Mutational analysis of a minibinder against a bacterial DUF2938 protein

The target is a bacterial DUF2938 domain-containing protein, and the sequence used may represent a single domain of it. Its binding site spans several helices and loops and combines hydrophobic side chains, arginines and accessible backbone groups.

Target sequence: MSKLLPKLARAAVTGIGATAVMDAGGEVVRRTTGVEPLDYRLLGRWIGHLRSGKVRHENIRAAEPVPHERELGWAAHYTIGTAFAAALVAAHPTWVRRPTLLPALLTGVATTAAPWFIMQPAFGLGVAAAKTPDPALVRWRSLRTHAIYGFGIFLAGTAVAKLVPVRGQG

Starting 72-residue minibinder: MLSLKELIKKFFYAFFLWPHHLPYNPKVAKRYKELYGEEGLEAYEYEHENPDDDNEELQKKFPGINFPNVQF

This is the structural model for those sequences.
């Protein structure tokens, strides 16, 4: 029990921090290129309709808005980002003590599978944006966003390792 | 051969600074038309000619078209 709570706290702070870095990177990209981040109201709308049994939409923007979809979407965004960081910690427990870039970056890039195979088909965009006019461009933008998230895992994990040392380090 | 400093600059440019609006691409224009008919081709030409219009403006003018102008 006692060892679990510090591990959960480290994973949560790392995941929240990584997701915040992803959002900050998205803002840098928006300001420099004009390409906007995902509208998280759409994620919240999708989750709202999941609760009533509808998983796939031909066009999520045409689906009926649900109450509090903005808050739900942002909460889901951070929950998902924290869960992915927790998976790294669970698979590589020693990473927490001495975070390194490559496992974090690979984890972040691997999470691109979630938008490609779950969210984009559910929203009506097809698997890995196949139903959009320029799938290669959307795929590149997905990889960039998730690489930024992966870098965020490394940054946040490093900060946590310095501020919340593993027990037994003193 | 590019120096390490120049490689880092190129990477940073591609990752953060590369402009959203790319040169007209006939293959992409054809894809818009294949997916959405003549309205799709109109939408691509509008997007290309109006690089300052954001996603909200594009969605207003062409509500049924899945523009690739989203980070995800």
């Amino acid at each position: 029990m006692s060892k679990l709570l510090p591990k959960l706290a480290r994973a949560a702070v790392t995941g929240i921090g990584a997701t915040a870095v992803m959002d900050a990177g998205g803002e840098v990209v928006r300001r420099t290129t004009g390409v906007e981040p995902l509208d998280y109201r759409l994620l919240g709308r999708w989750i709202g309709h999941l609760r009533s049994g509808k998983v796939r939409h031909e066009n999520i923007r045409a689906a009926e808005p649900v109450p509090h979809e903005r808050e739900l979407g942002w909460a889901a965004h951070y929950t998902i980002g924290t869960a992915f960081a927790a998976a790294l910690v669970a698979a590589h427990p020693t990473w927490v003590r001495r975070p390194t870039l490559l496992p974090a970056l690979l984890t972040g890039v691997a999470t691109t599978a979630a938008p490609w195979f779950i969210m984009q088909p559910a929203f009506g965009l097809g698997v890995a944006a196949a139903k959009t006019p320029d799938p290669a461009l959307v795929r590149w933008r997905s990889l960039r966003t998730h690489a930024i998230y992966g870098f965020g895992i490394f940054l946040a994990g490093t900060a946590v390792a310095k501020l919340v040392p593993v027990r037994g380090q003193g | 051969m590019l120096s390490l400093k120049e490689l880092i600059k190129k990477f940073f440019y591609a990752f953060f600074l590369w402009p959203h609006h790319l040169p007209y691409n006939p293959k992409v224009a054809k894809r818009y038309k294949e997916l959405y008919g003549e309205e799709g081709l109109e939408a691509y030409e509008y997007e290309h000619e109006n690089p300052d219009d954001d996603n909200e403006e594009l969605q207003k003018k062409f509500p049924g078209i899945n523009f690739p102008n989203v980070q995800f």

All structures and binding effects are computed rather than measured, and they may be mistaken.

In the starting model, binder helix 1 lies against target W140 and R144, helix 2 covers the target loop around P133, and the C-terminal tail runs along target E36 to L38. Each mutant is built on and compared with the template, the best design up to that point. Mutations are always in the binder, and target residues are labeled as such.

The mutant N66→S + N69→V is expected to be a weaker binder than the starting design. In the tail, N66 rests against target L125, whereas the shorter serine only grazes target R61 and P133. Position 69 stays peripheral as valine. The lost L125 contact may contribute, as may the loss of a backbone hydrogen bond from F72 to target S142.

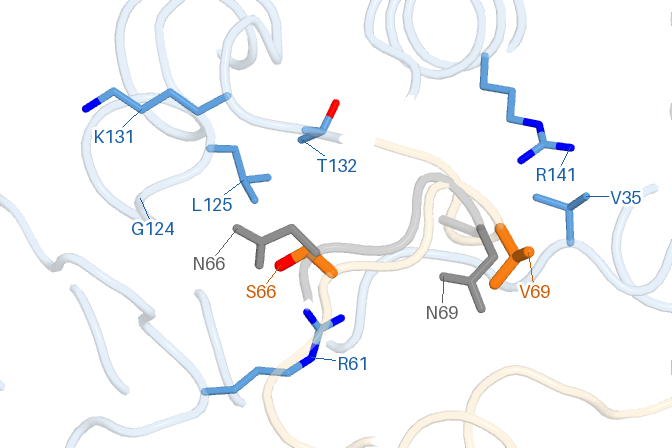
N66→S + N69→V near target V35, R61, L125 and R141, with old side chains in gray, new ones in orange and target residues in blue. Here and below, any dashes link polar atoms that lie close in one sampled model; the description keeps to bonds found in a majority of the models.

H20→P + P68→Y is predicted to be tolerated, with no clear gain, and is not adopted. Proline has no amide hydrogen, and loop position 20 loses its backbone hydrogen bond with target T33. The tyrosine keeps the contact of P68 with target D134 and spreads onto target T132, P133 and V138. These changes may offset each other.

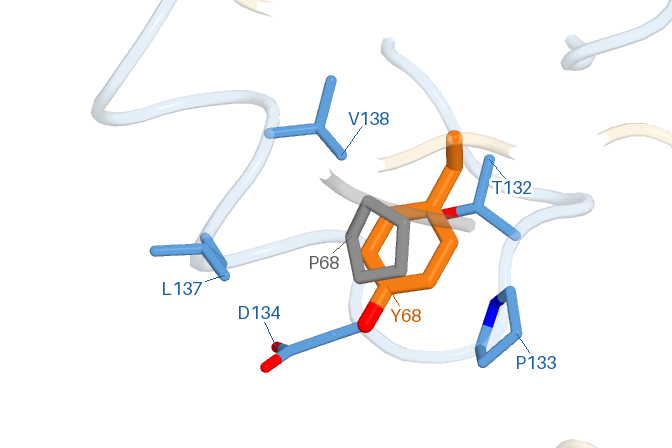
P68→Y beside target T132, P133, D134, L137 and V138.

R31→L + F72→V is predicted to be severely damaging, and no reliable binding mode emerges. In the template, R31 of helix 2 hydrogen bonds to the backbone of target A130, and the terminal F72 lies against target L38 and M119. A leucine side chain cannot donate that bond and valine has less reach than phenylalanine, so either mutation could be responsible.

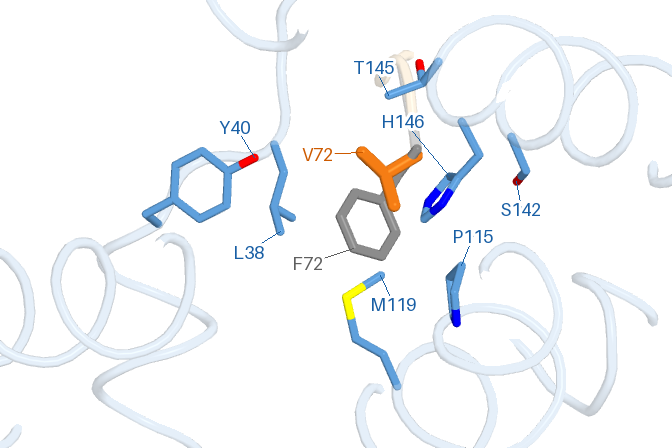
F72→V with target L38, M119, S142 and neighboring residues.

The helix 4 pair N55→D + K60→A is computed to be neutral, leaving the template unchanged. N55 only brushes target E36, while D55 bonds to it through the backbone and forms a salt bridge with target R61. Position 60 has no persistent target contact in either form. The new polar interactions may merely repay the cost of displacing water.

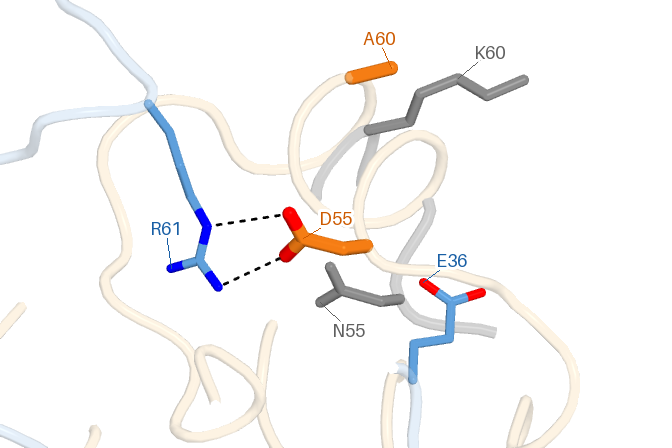
N55→D + K60→A with target E36 and R61.

N66→Q + N69→Y + F72→S is predicted to destabilize the complex. Q66 retains the contact with target L125, reaches target N59 and bonds to the backbone of target E58, while Y69 remains marginal. S72, however, loses the close fit against target L38 and M119 and the hydrogen bonding to target S142. Removal of the terminal aromatic ring is the likeliest cause, although it is not tested alone.

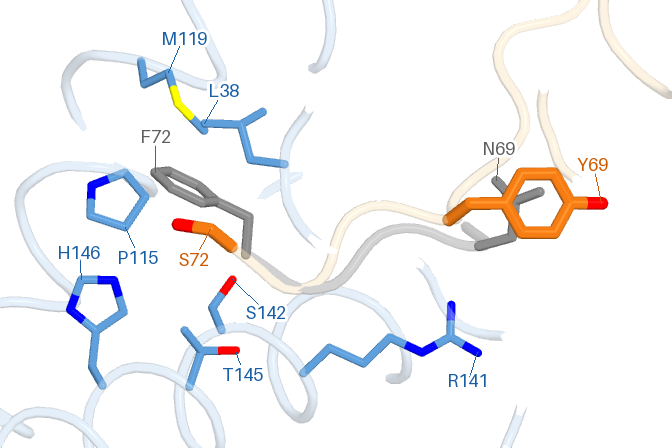
F72→S and N69→Y with target L38, M119, R141 and S142.

The combination L17→H + Y32→W + Q71→V is expected to be a far weaker binder and cannot be placed on the target with confidence. In the template, L17 contacts target T32, Y32 contacts target P133, and Q71 hydrogen bonds to the target backbone at G26, V35, E36 and L38. Valine lacks the long polar side chain that supplies part of this network, a plausible explanation that does not exclude the other mutations.

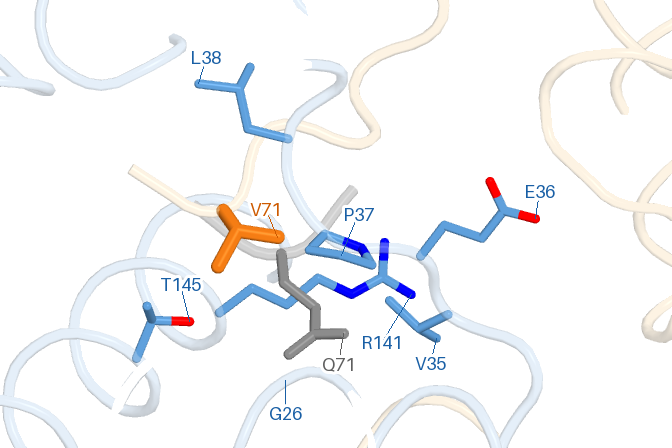
Q71→V among target G26, V35, E36, P37 and L38.

H20→P + N69→Y + V70→I is computed to be unfavorable. P20 again gives up the backbone bond with target T33, and the enlarged tail residues still only skim the surface around target E36 and R141. P68 also loses contact with target D134. Because H20→P is tolerated alongside P68→Y, the difference may lie in the tail, which offers no compensation here.

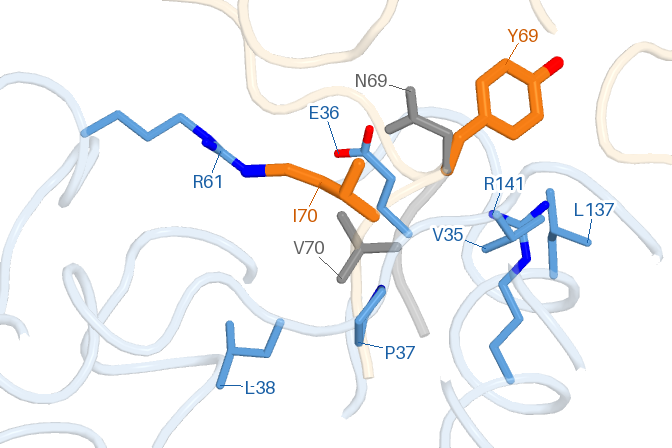
V70→I and N69→Y near target V35, E36, P37, L38 and R141.

The loop mutations H20→L + D54→F are together predicted to be damaging. F54 removes a negative charge close to target E36 and settles against target G34 and E36, which appears helpful. L20, however, loses both the backbone bond and the close contact with target T33, and F16 separates from target I148. These losses may outweigh the relief of charge repulsion.

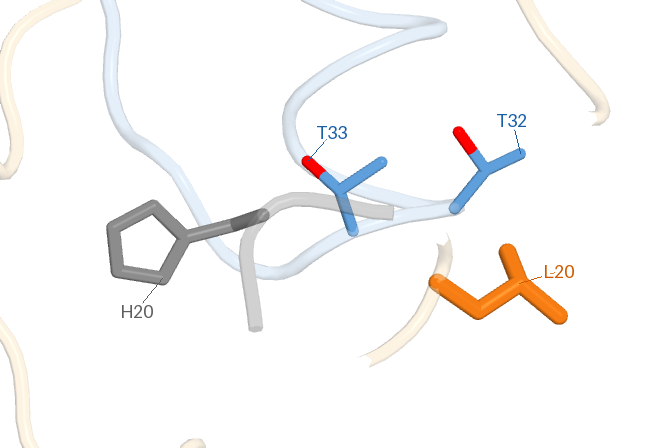
H20→L beside target T32 and T33, with the old binder superimposed on the new pose.

F15→L + Q59→D is expected to be a weaker binder. The F15 ring on helix 1 sits among target W140, R144, A147 and I148, a fit that leucine does not reproduce. On helix 4, position 59 exchanges its packing against target R61 for a backbone hydrogen bond. The binder shifts and P68 loses its bond to target R141, consistent with an anchoring role for F15.

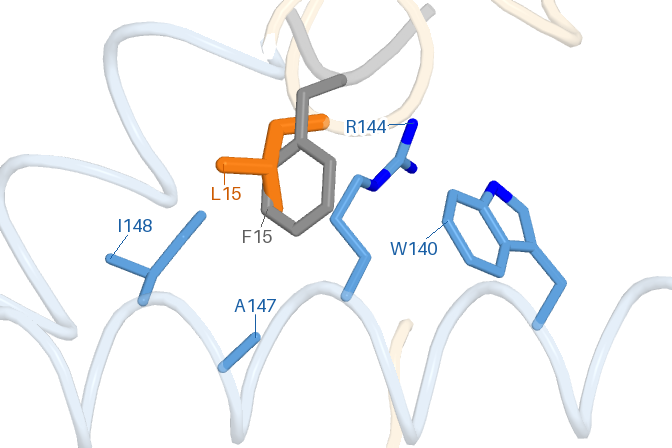
F15→L with target W140, R144, A147 and I148.

R31→F + V70→Q is predicted to destabilize the complex greatly, and the binder's position becomes uncertain. Like leucine, phenylalanine cannot replace the hydrogen bond from R31 to target A130, while V70 has only glancing contacts to lose. Both mutants lacking R31 fare very poorly, which suggests that it matters, though each carries another mutation.

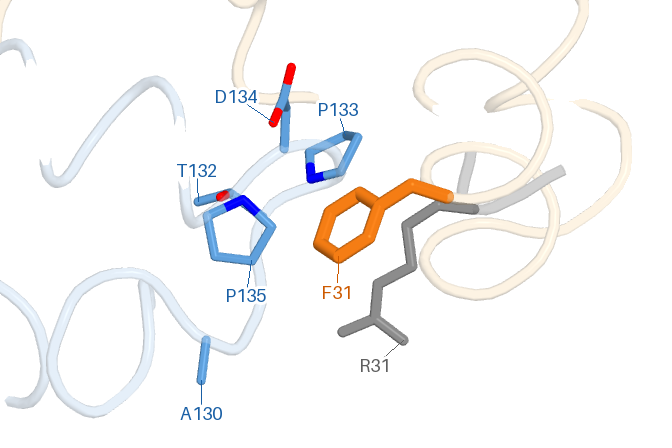
R31→F near target A130, T132, P133 and D134, with the mutant superimposed on the earlier design's pose.

The mutant W18→Y + N55→D + P68→Y is computed to be unfavorable. Loop residue 18 trades a faint contact with target T33 for a firmer one with target L137, D55 again pairs with target R61, and Y68 covers target P133, D134, L137 and V138. L17 leaves target T32, but overall the contacts do not explain the result. W18→Y is a suspect because the other mutations each appear in a tolerated mutant.

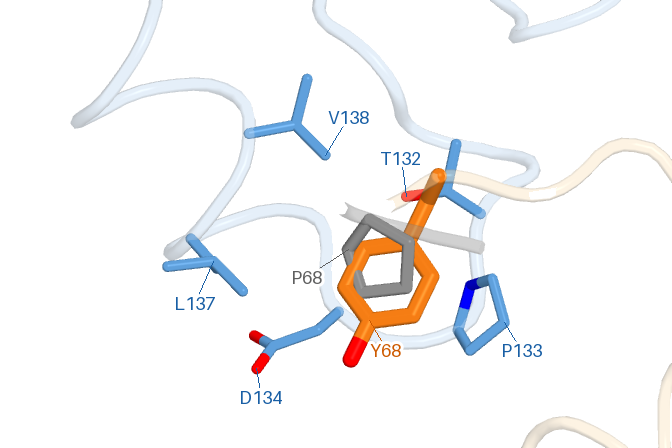
P68→Y with target T132, P133, D134, L137 and V138.

N66→F + P68→L is predicted to be advantageous and becomes the new template. Where asparagine contacts only target L125, F66 extends across target L125, T132, P133 and V138. L68 keeps the backbone bond to target R141 but gives up target D134. An aromatic ring probably suits this largely nonpolar patch better than asparagine, serine or glutamine, although the contribution of L68 cannot be separated.

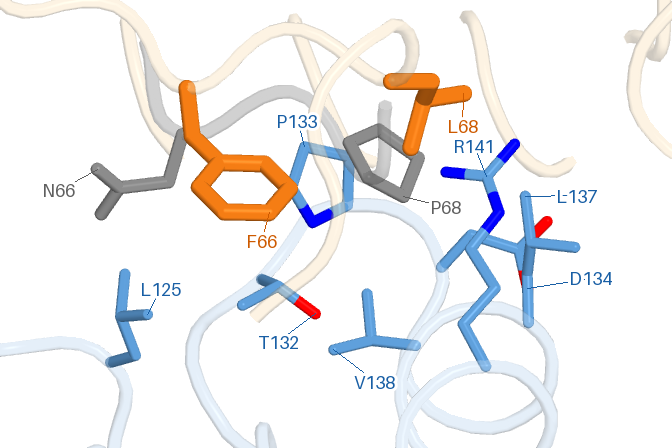
N66→F + P68→L with target L125, T132, P133, V138 and R141.

On this template, K10→R + Y32→F + V70→T is predicted to stabilize the complex, and all three mutations are carried forward. Threonine resembles valine in shape but adds a hydroxyl, and the formerly loose position 70 now hydrogen bonds to the backbone of target E36 and P37. F32 preserves the contact with target P133, and position 10 on helix 1 still has no steady partner. T70 is thus the most plausible contributor, though F66 also moves from target T132 and P133 toward target L42 and R61.

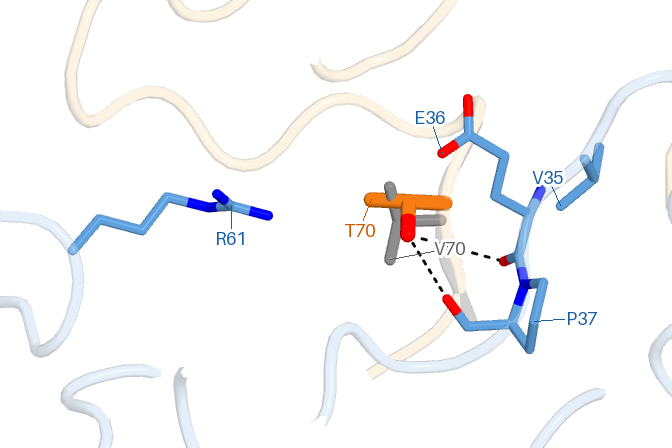
V70→T beside target V35, E36, P37 and R61.

L17→K + Q59→N is computed to be strongly unfavorable. The lysine, in the loop after helix 1, retains little of the leucine's contact with target T32, and the shorter N59 scarcely reaches target R61. The binder moves, breaking the salt bridge between E56 and target R41. Both mutants that shorten Q59 show a shift, so its length may matter, but the new charge at position 17 could also contribute.

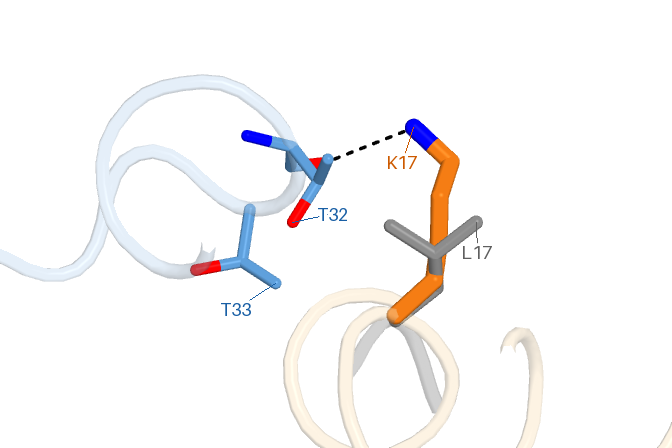
L17→K beside target T32 and T33.

F16→Y + I65→D is expected to be a much weaker binder. F16 of helix 1 lies against target V28 and V29 in the template, whereas Y16 only grazes target T33. Loop position 65 is peripheral before and after. The binder is displaced, and F15 loses target I148. A hydroxyl may be poorly accommodated against the valines, or the aspartate may disturb the binder's own loop.

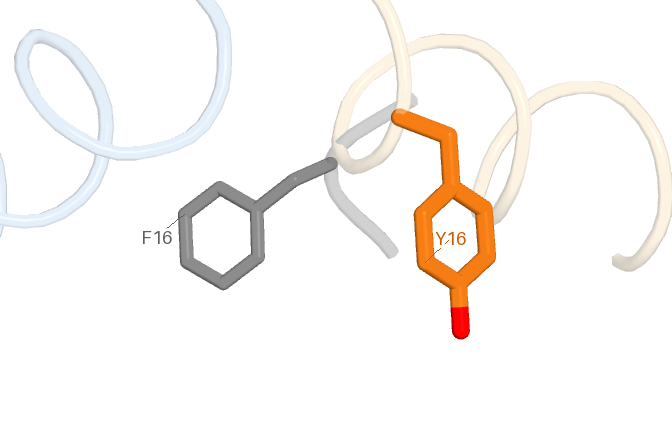
F16→Y, with the old binder superimposed on the new pose and no target residue near enough to be drawn.

A14→G + L17→G is computed to be favorable and is adopted as the template. A14 of helix 1 only brushes target W140, but G14 forms a backbone hydrogen bond to target R144 as F15 loses its own. G17 gives up the contact with target T32. Meanwhile R10 forms a salt bridge with target D134 and lies against target A136. The small, flexible glycines may let helix 1 settle differently and bring this arginine into play.

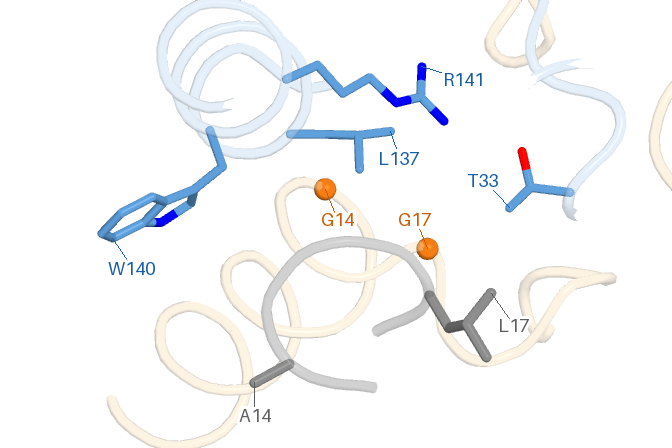
A14→G + L17→G near target T33, L137, W140 and R141, with the old binder superimposed on the new pose.

G64→W + Q71→F is predicted to be highly damaging. Loop residue 64 keeps its backbone bond to target N59 and adds contacts with target R61 and A62. In this template Q71 hydrogen bonds to target E36, L38, V138 and S142, whereas F71 merely rests against target V138 and R141. R10 also loses its packing around target D134. Together with the earlier valine mutant, this suggests that nonpolar contact cannot replace the hydrogen bonds at position 71.

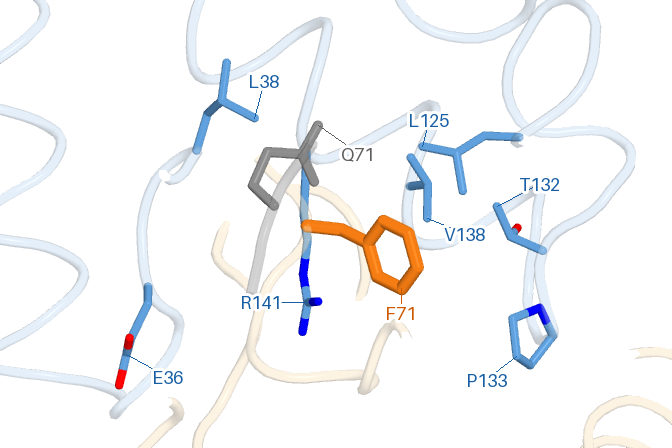
Q71→F with target E36, L38, V138 and R141.

The best design carries K10→R + A14→G + L17→G + Y32→F + N66→F + P68→L + V70→T. It is expected to be a far stronger binder than the starting design, and its interface is modeled with confidence.

Final sequence: MLSLKELIKRFFYGFFGWPHHLPYNPKVAKRFKELYGEEGLEAYEYEHENPDDDNEELQKKFPGIFFLNTQF

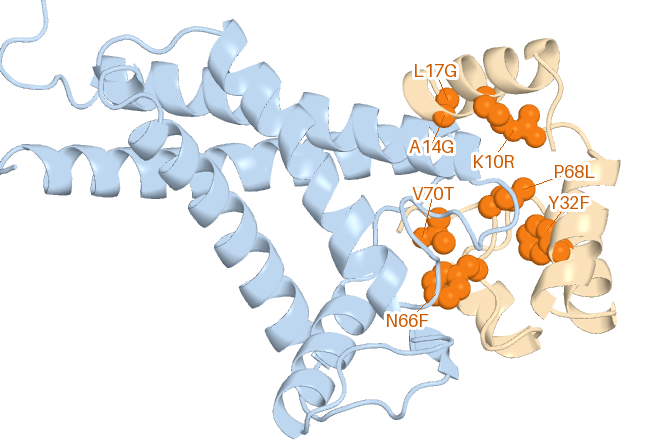
The whole final complex, with the target in pale blue, the binder in pale orange and side chains that differ from the start as orange spheres.

For this target, the predictions favor a binder tail that hydrogen bonds along the backbone of target E36 to L38, with glutamine at 71 and a small hydroxyl-bearing residue at 70. They favor phenylalanines on either side, at 66 and 72, which both contact target L125 in the final model. On helix 1 the preferred arrangement is an aromatic F15 against target W140, L143 and R144, with R10 paired to target D134 and glycines at 14 and 17. Helix 2 holds the target loop from A130 to P133 through hydrogen bonds from R31 and the nonpolar F32 and L35, while Q59 of helix 4 reaches target R61.

The predictions disfavor hydrophobic replacements for R31 or Q71, smaller side chains at 15, 59 or 72, and added polarity or charge at 16, 17 or 65. All of these preferences are inferred from mutations made in combination. Extra bulk or additional contacts alone do not reliably improve predicted binding, which fares best when the aromatic anchors and the hydrogen bonds to the target backbone are kept together.